The target is the acid stress chaperone HdeA from Shigella flexneri: ADAQKAADNKKPVNSWTCEDFLAVDESFQPTAVGFAEALNNKDKPEDAVLDVQGIATVTPAIVQACTQDKQANFKDKVKGEWDKIKKDM

The starting binder is an antibody Fv: VH: QVQLVQSGAEVKKPGSSVKVSCKASGYTFDYVRYSWVRQAPGQGLEWMGRIFLKNGETNYAQKFQGRVTITADKSTSTAYMELSSLRSEDTAVYYCARRDIRSPSPNAFDYWGQGTTVTVSS VL: QSVLTQPPSASGTPGQRVTISCSGSSSNIRSSIVNWYQQLPGTAPKLLIYDSKPSPRGVPDRFSGSKSGTSASLAISGLQSEDEADYYCAAYDISLGAWVFGGGIKLTVL

A model of the two together, with the target as the first chain:
Amino acid sequence: ADAQKAADNKKPVNSWTCEDFLAVDESFQPTAVGFAEALNNKDKPEDAVLDVQGIATVTPAIVQACTQDKQANFKDKVKGEWDKIKKDM
Amino acid sequence: QVQLVQSGAEVKKPGSSVKVSCKASGYTFDYVRYSWVRQAPGQGLEWMGRIFLKNGETNYAQKFQGRVTITADKSTSTAYMELSSLRSEDTAVYYCARRDIRSPSPNAFDYWGQGTTVTVSS
Amino acid sequence: QSVLTQPPSASGTPGQRVTISCSGSSSNIRSSIVNWYQQLPGTAPKLLIYDSKPSPRGVPDRFSGSKSGTSASLAISGLQSEDEADYYCAAYDISLGAWVFGGGIKLTVL
């Protein structure tokens, strides 16, 4: 799939592959991660917090994980890496 | 085989402009981001900006905003960097370098041109 | 002054393990993969390390990278004379919106 076309045509983030994520400009990769984490969160929206440091910490791990599995679902990779960081807290 | 070949050395006067070319071969041009990175004599590497060839989007380091223009010509597989209002501090070797999201190293500059020496002197 | 800080030089003897450091901040090393570039005299930089692993383009396994917090390290085991070069760490800095490099470290093999 065309990763830049997916982002430019507002493809649903639930449908993004890792290749779609890797095509996002570096300046917006943390934004994409934060958005996907929010979608993964089943808690009530009124309790949502923006974890800027968590997003920053997890983003390079997601870049690495996605590099190795470009056809994987991006949101699932975000969940997997985020859970590892929270477990280590 | 991926190859990036740059135009030859330039000697310029302060206040003028320089345009350096970078011709690519050995891969599909559309999915590549070209960056320009310079290295002043005896100094380190400095990222100047990049172009995404698929859609023509550019991003420039703040230091060069307003003076640098990065373009590409898909028909010749060539990227260009133009730097205006040259000063003696712009004397450097200018490299083109690529990133390709389909490569094993999508967030790294995996291929570099040979460099183009630009000398700015009176 | 480079955004990422490296010592200006390091040295080792053939067969030794050497570690080269790189210091940054939360806006770059902490939030980005860290890559390493090798530059032989008079040549263009070459990708050596993508994040933690040697580039698949012929970089041997004796090269490796790691990071912790806002610092990164390049390790070279089994040091060889051809490893004499300048080494640059690199990361994306979200605050500057730019790729940033260390000032470079000259490795001498004695």

The site is mostly helical. Target E19, D25 and E26 form an acidic stretch around L22 and A23, while P30, P60, V63 and T67 offer surfaces for packing. At the start, heavy CDR3 reaches L22, A23, E26 and K70, and the light chain covers S27, P30 and the helix from Q53 to T67.

Binder residues are marked heavy or light, unmarked residues belong to the target, and numbering runs sequentially along each chain. Every structure and outcome is computed rather than measured, with each effect reflecting how a prediction rates the interface.

## Candidate 1

What follows from three heavy swaps, Y to H at position 31, E to A at position 57 and N to K at position 107?

The modelled interface improves greatly, and this becomes the baseline. Heavy N107 hydrogen-bonds to Q29 and rests against V63. The lysine keeps V63, packs against L22 and E26, bonds to the backbone of L22 and V24, and forms a salt bridge with E26. Its long, positive side chain plausibly suits this acidic spot.

Heavy A57 also removes a negative charge near D8, while heavy H31 gives up only a faint touch on D2. No swap can take sole credit.

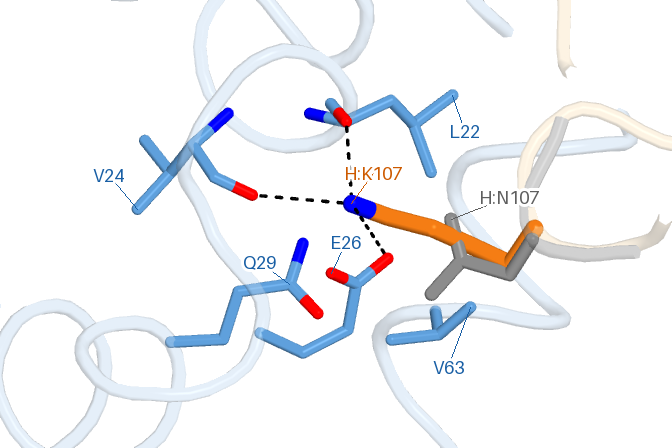
Heavy N to K at position 107 beside L22, V24, E26 and Q29, with the old side chain gray, the new one orange and target residues blue. In every panel, a dashed line is a polar contact in that particular model; some don't hold up in repeat predictions, and the text doesn't count them.

## Candidate 2

What does heavy A to S at position 57 do?

It brings a slight predicted gain and is carried forward. Alanine has no lasting contact, whereas serine grazes D2 and K5. A small hydroxyl may suit these charged neighbours.

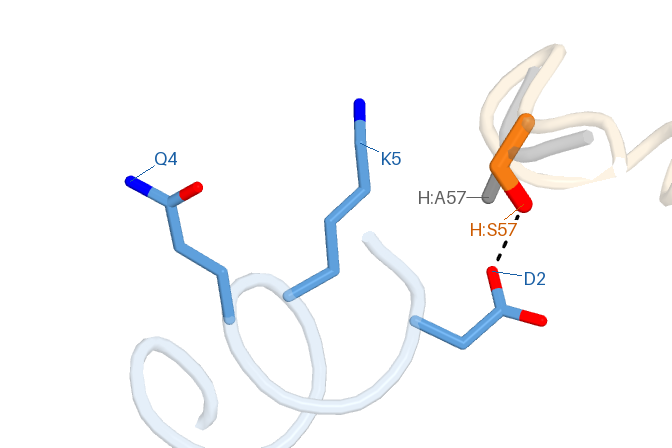
Heavy A to S at position 57, near D2, Q4 and K5.

## Candidate 3

How does heavy K to S at position 107 fare with light S to G at position 31 and Y to F at position 92?

The predicted loss is large, so the baseline stays. The binder can no longer be placed reliably. Serine probably cannot replace the lysine's bonds to L22, V24 and E26, but the light swaps also alter residues lying against A56, E26 and S27.

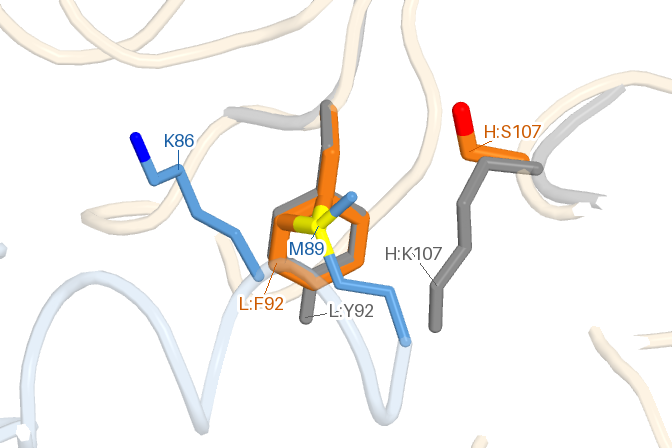
The swaps at heavy 107 and light 92, with K86 and M89 drawn and the old binder laid onto the new pose.

## Candidate 4

What comes of heavy F to D at position 29 with light S to G at position 31?

The modelled interface probably deteriorates, and neither swap is kept. Light 31 trades packing against A56 for glancing contacts with A56, T59 and P60. Heavy 29 has no steady target contact in either form, so any harm there may come from putting a charge where an aromatic ring usually supports the loop.

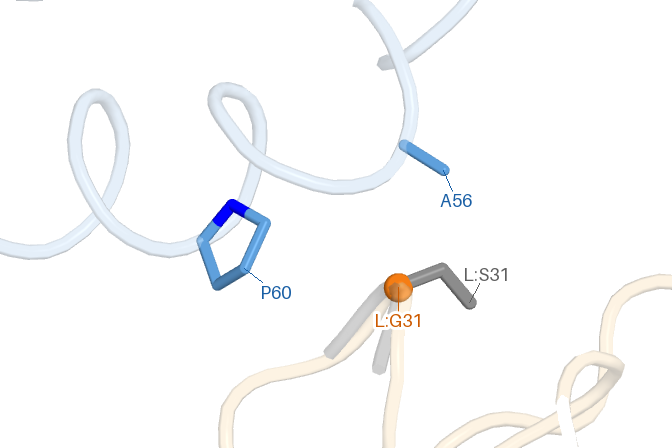
Light S to G at position 31, beside A56 and P60.

## Candidate 5

Does light K to L at position 53 change the prediction?

The modelled interface holds level, and the baseline stands. Lysine skims Q64, and leucine skims Q64 and Q68, suggesting a peripheral position. New contacts from heavy T58 and Y60 to A1 bring no evident benefit.

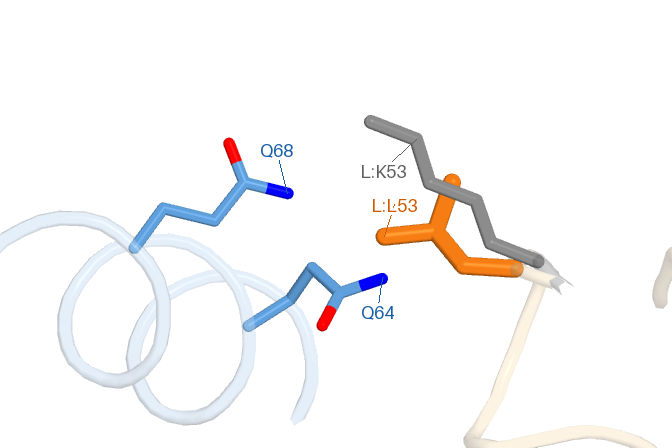
Light K to L at position 53, near Q64 and Q68.

## Candidate 6

What happens when heavy K to S at position 107 joins light S to G at position 32 and I to Y at position 94?

The modelled interface deteriorates sharply, and the candidate is dropped. In the baseline, light S32 brushes P60 and light I94 lies against S27 and P30. The new pose is too uncertain to compare, but removal of heavy K107, shared with candidate 3, is the leading suspect.

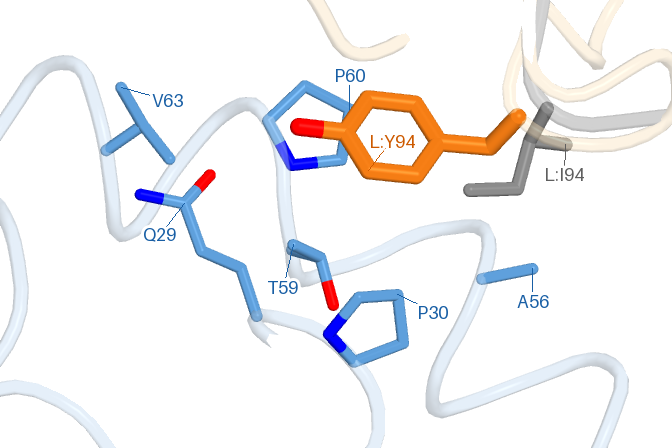
Light I to Y at position 94, near Q29, P30 and P60, with the old binder overlaid on the new pose.

## Candidate 7

How do heavy F to D at position 29 and S to A at position 57 perform together?

They give a predicted loss and are set aside. The alanine undoes candidate 2, giving up the faint contacts with D2 and K5. Heavy D29 again makes no steady contact and may disturb its loop. Elsewhere, K5 gains a salt bridge with heavy D30 but also approaches the like charge of heavy K74.

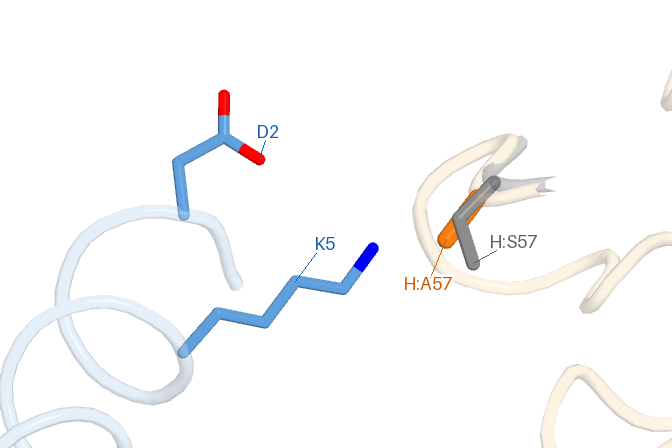
Heavy S to A at position 57, near D2 and K5.

## Candidate 8

What is the effect of heavy R to L at position 102 with light I to Y at position 94?

The modelled interface deteriorates, leaving the baseline in place. Leucine still packs against E19 but loses the arginine's salt bridge. Light Y94 keeps S27 and P30 and adds a hydrogen bond to the E26 backbone, so the lost polar pairing with E19 seems the likelier cause.

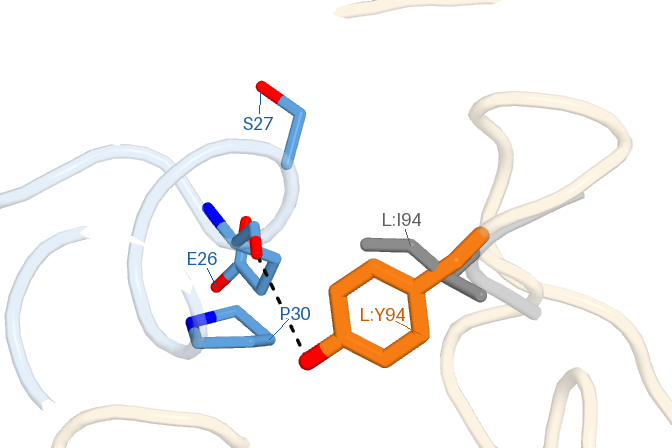
Light I to Y at position 94, beside E26, S27 and P30.

## Candidate 9

What does light I to Y at position 94 do alone?

The prediction hardly moves, and the swap is not adopted. Both side chains cover S27 and P30, suggesting that either supplies enough nonpolar surface. This points to heavy L102 as the source of the loss in candidate 8.

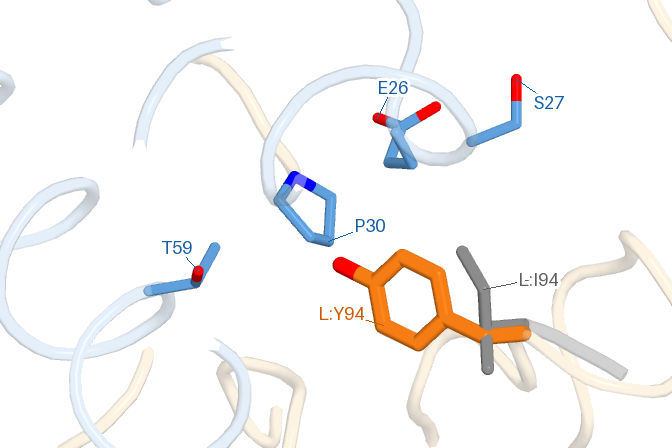
Light I to Y at position 94, with E26, S27, P30 and T59.

## Candidate 10

What results from heavy S to K at position 57, R to N at position 102 and K to S at position 107?

A large predicted loss results, and nothing is kept. No dependable pose emerges. The swaps remove side chains that form salt bridges with E19 and E26, and add a positive charge at a position that lies near K5 in the baseline. Any of these could contribute.

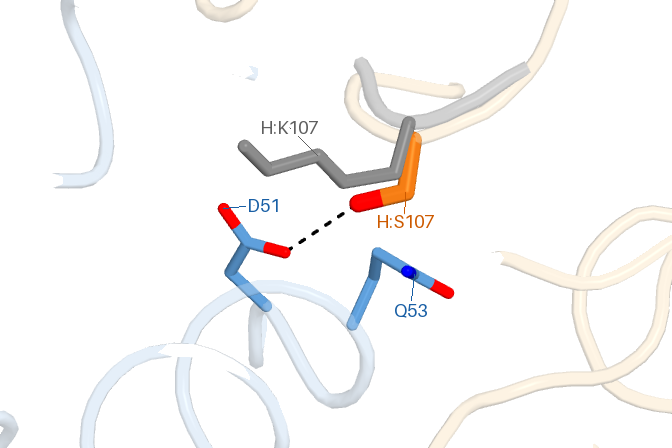
Heavy K to S at position 107, with D51 and Q53 drawn and the old binder superimposed on the new pose.

## Candidate 11

How does light S to G at position 31 fare by itself?

The modelled interface is essentially unchanged, and the baseline remains. Packing against A56 fades to a brush with A56 and P60, so the serine appears dispensable. That shifts suspicion in candidate 4 toward heavy D29.

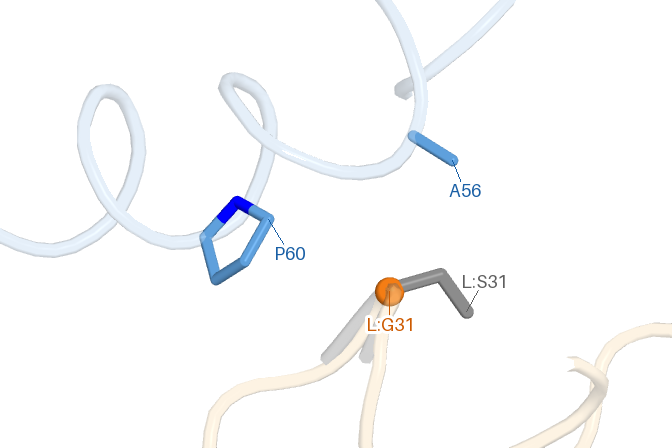
Light S to G at position 31, near A56 and P60.

## Candidate 12

What if heavy I to V at position 101 and R to T at position 102 accompany light S to G at position 31?

The outcome is a predicted loss, and the set is discarded. Heavy V101 retains L22 and A23 and adds E19, and both new heavy residues hydrogen-bond to K70 through their backbones. Threonine, however, gives up the arginine's packing and salt bridge with E19, which probably outweighs those additions.

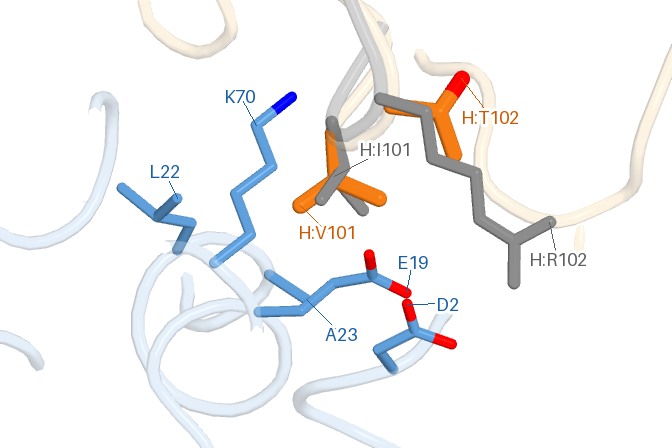
The swaps at heavy 101 and 102, among E19, L22, A23 and K70.

## Candidate 13

What follows from heavy R to N at position 99 with light S to G at position 31?

The modelled interface improves slightly, and both swaps enter the baseline. Heavy 99 loses its salt bridge with E26, but heavy R50 takes one up, and light Y92 gains a hydrogen bond to S27. Light G31 only skims A56, T59 and P60.

Since the glycine alone changes little, the asparagine may help, perhaps by easing the crowding of positive charges around E26. It is not tested separately.

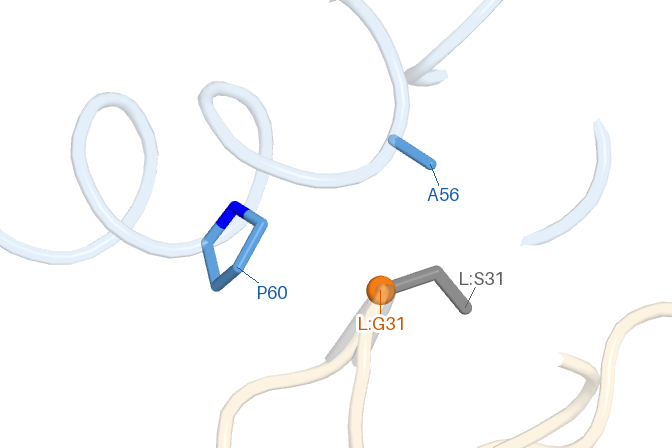
Light S to G at position 31, alongside A56 and P60.

## Candidate 14

How does heavy P to T at position 104 combine with light S to L at position 32 and Y to H at position 92?

Together they produce a predicted loss and are rejected. Heavy T104 still grazes T67 but no longer K70. Light 32 moves from brushing P60 to packing against P30, and light H92 preserves the tyrosine's contacts with E26 and S27. The contacts do not explain the loss.

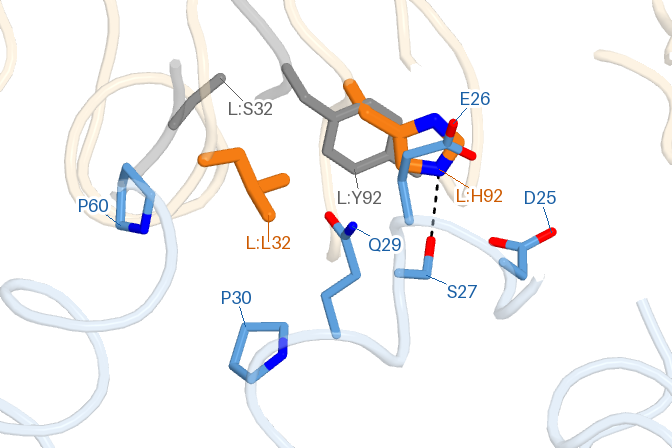
The swaps at light 92 and 32, near E26, S27, P30 and P60.

## Candidate 15

What comes of heavy R to H at position 102 and K to S at position 107?

The modelled interface deteriorates severely, and the baseline holds. The original residues form salt bridges with E19 and E26, while their replacements cannot be located with confidence. Every candidate carrying heavy S107 behaves this way, suggesting that serine lacks the reach and charge needed there.

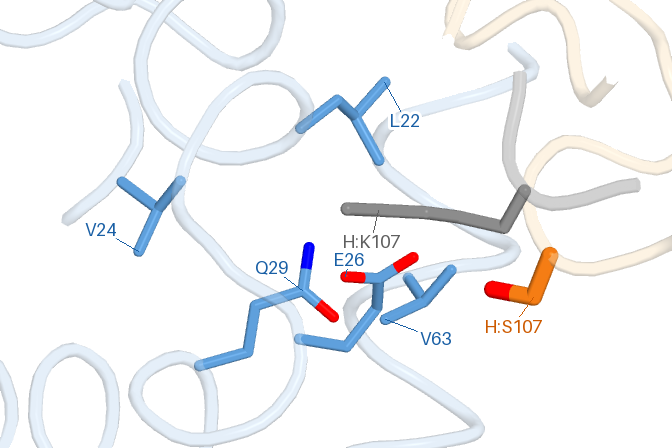
Heavy K to S at position 107, beside L22, V24 and E26.

## Candidate 16

What happens with heavy S to W at position 103 plus light R to A at position 30 and S to I at position 32?

There is a large predicted loss, and none is retained. In the baseline, the heavy S103 backbone bonds to K70, while light R30 and S32 skim the helix around P60. The new pose is unreliable. Added bulk or the missing arginine could be responsible, but their effects cannot be separated.

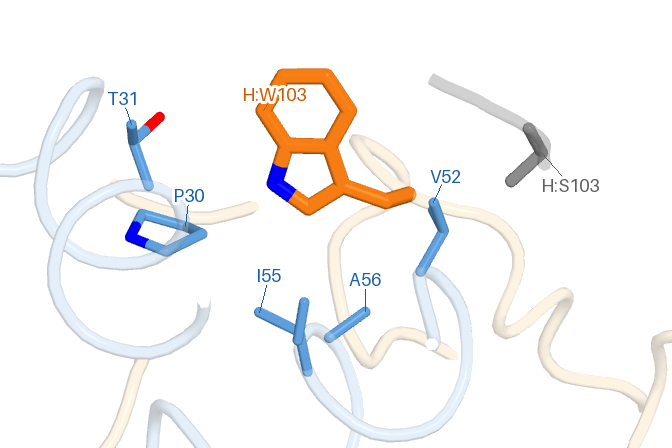
Heavy S to W at position 103, with P30, T31, V52, I55 and A56 drawn and the old binder laid onto the new pose.

## Candidate 17

What does heavy R to H at position 102 do on its own?

The modelled interface stays about level, so arginine is retained. Histidine still packs against E19 and replaces the salt bridge with a hydrogen bond. A polar side-chain link to E19, which neither leucine nor threonine makes, appears sufficient. This implicates heavy S107 in candidate 15.

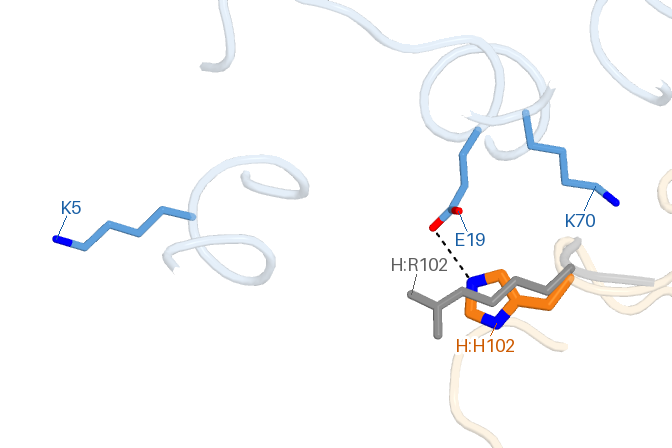
Heavy R to H at position 102, with K5, E19 and K70.

## Candidate 18

How do heavy R to S at position 102 and K to G at position 107 fare?

The predicted loss is large, and the baseline is unchanged. No trustworthy pose remains. Glycine has no side chain to take over the lysine's bonds with L22, V24 and E26, and serine may be too short to reach E19.

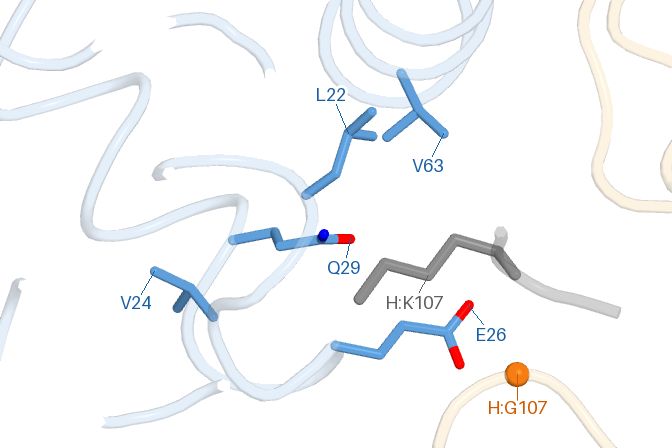
Heavy K to G at position 107, among L22, V24, E26, Q29 and V63.

## The resulting design

Candidate 13 is the best overall, with a large predicted gain over the start. It carries heavy H31, S57, N99 and K107, together with light G31.

Its sequence is: VH: QVQLVQSGAEVKKPGSSVKVSCKASGYTFDHVRYSWVRQAPGQGLEWMGRIFLKNGSTNYAQKFQGRVTITADKSTSTAYMELSSLRSEDTAVYYCARNDIRSPSPKAFDYWGQGTTVTVSS VL: QSVLTQPPSASGTPGQRVTISCSGSSSNIRGSIVNWYQQLPGTAPKLLIYDSKPSPRGVPDRFSGSKSGTSASLAISGLQSEDEADYYCAAYDISLGAWVFGGGIKLTVL

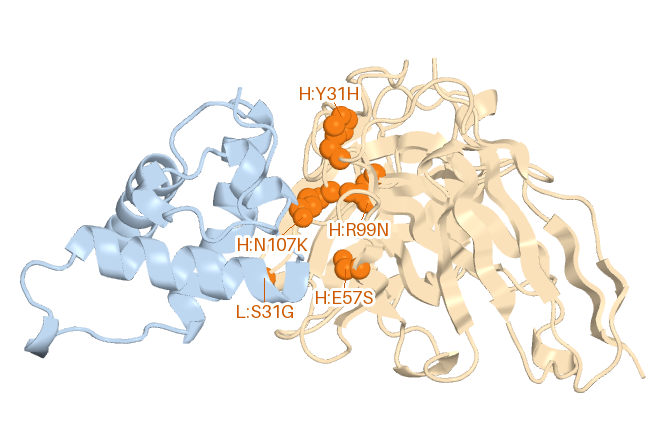
The final complex, with the target pale blue, the binder pale orange and side chains that differ from the start as orange spheres.

## What HdeA wants from a binder

Above all, the predictions favor lysine at heavy 107, where it reaches E26 and the backbone of L22 and V24. Every candidate that removes it suffers a large predicted loss, although each carries other swaps too. Heavy 102 is best served by a side chain that bonds to E19, such as arginine or histidine. Heavy R50 pairs with D25 and E26, and a further positive charge at heavy 99 appears unnecessary.

Nonpolar and aromatic side chains surround these charges in the confidently modelled final interface. Heavy I101 and P106 cover L22, A23 and T67, light I33 meets P60 and V63, light Y50 meets T67, and light Y92 and W99 lie against E26. Heavy R33 and S103 add hydrogen bonds to A23 and K70, respectively. None of these is varied alone, whereas single swaps suggest that light 94 accepts isoleucine or tyrosine against S27 and P30, and that light 31 and 53 have some freedom.

The predictions lean toward a small polar residue at heavy 57. They argue against short side chains at heavy 107, against giving up the polar link to E19 and, less firmly, against aspartate at heavy 29.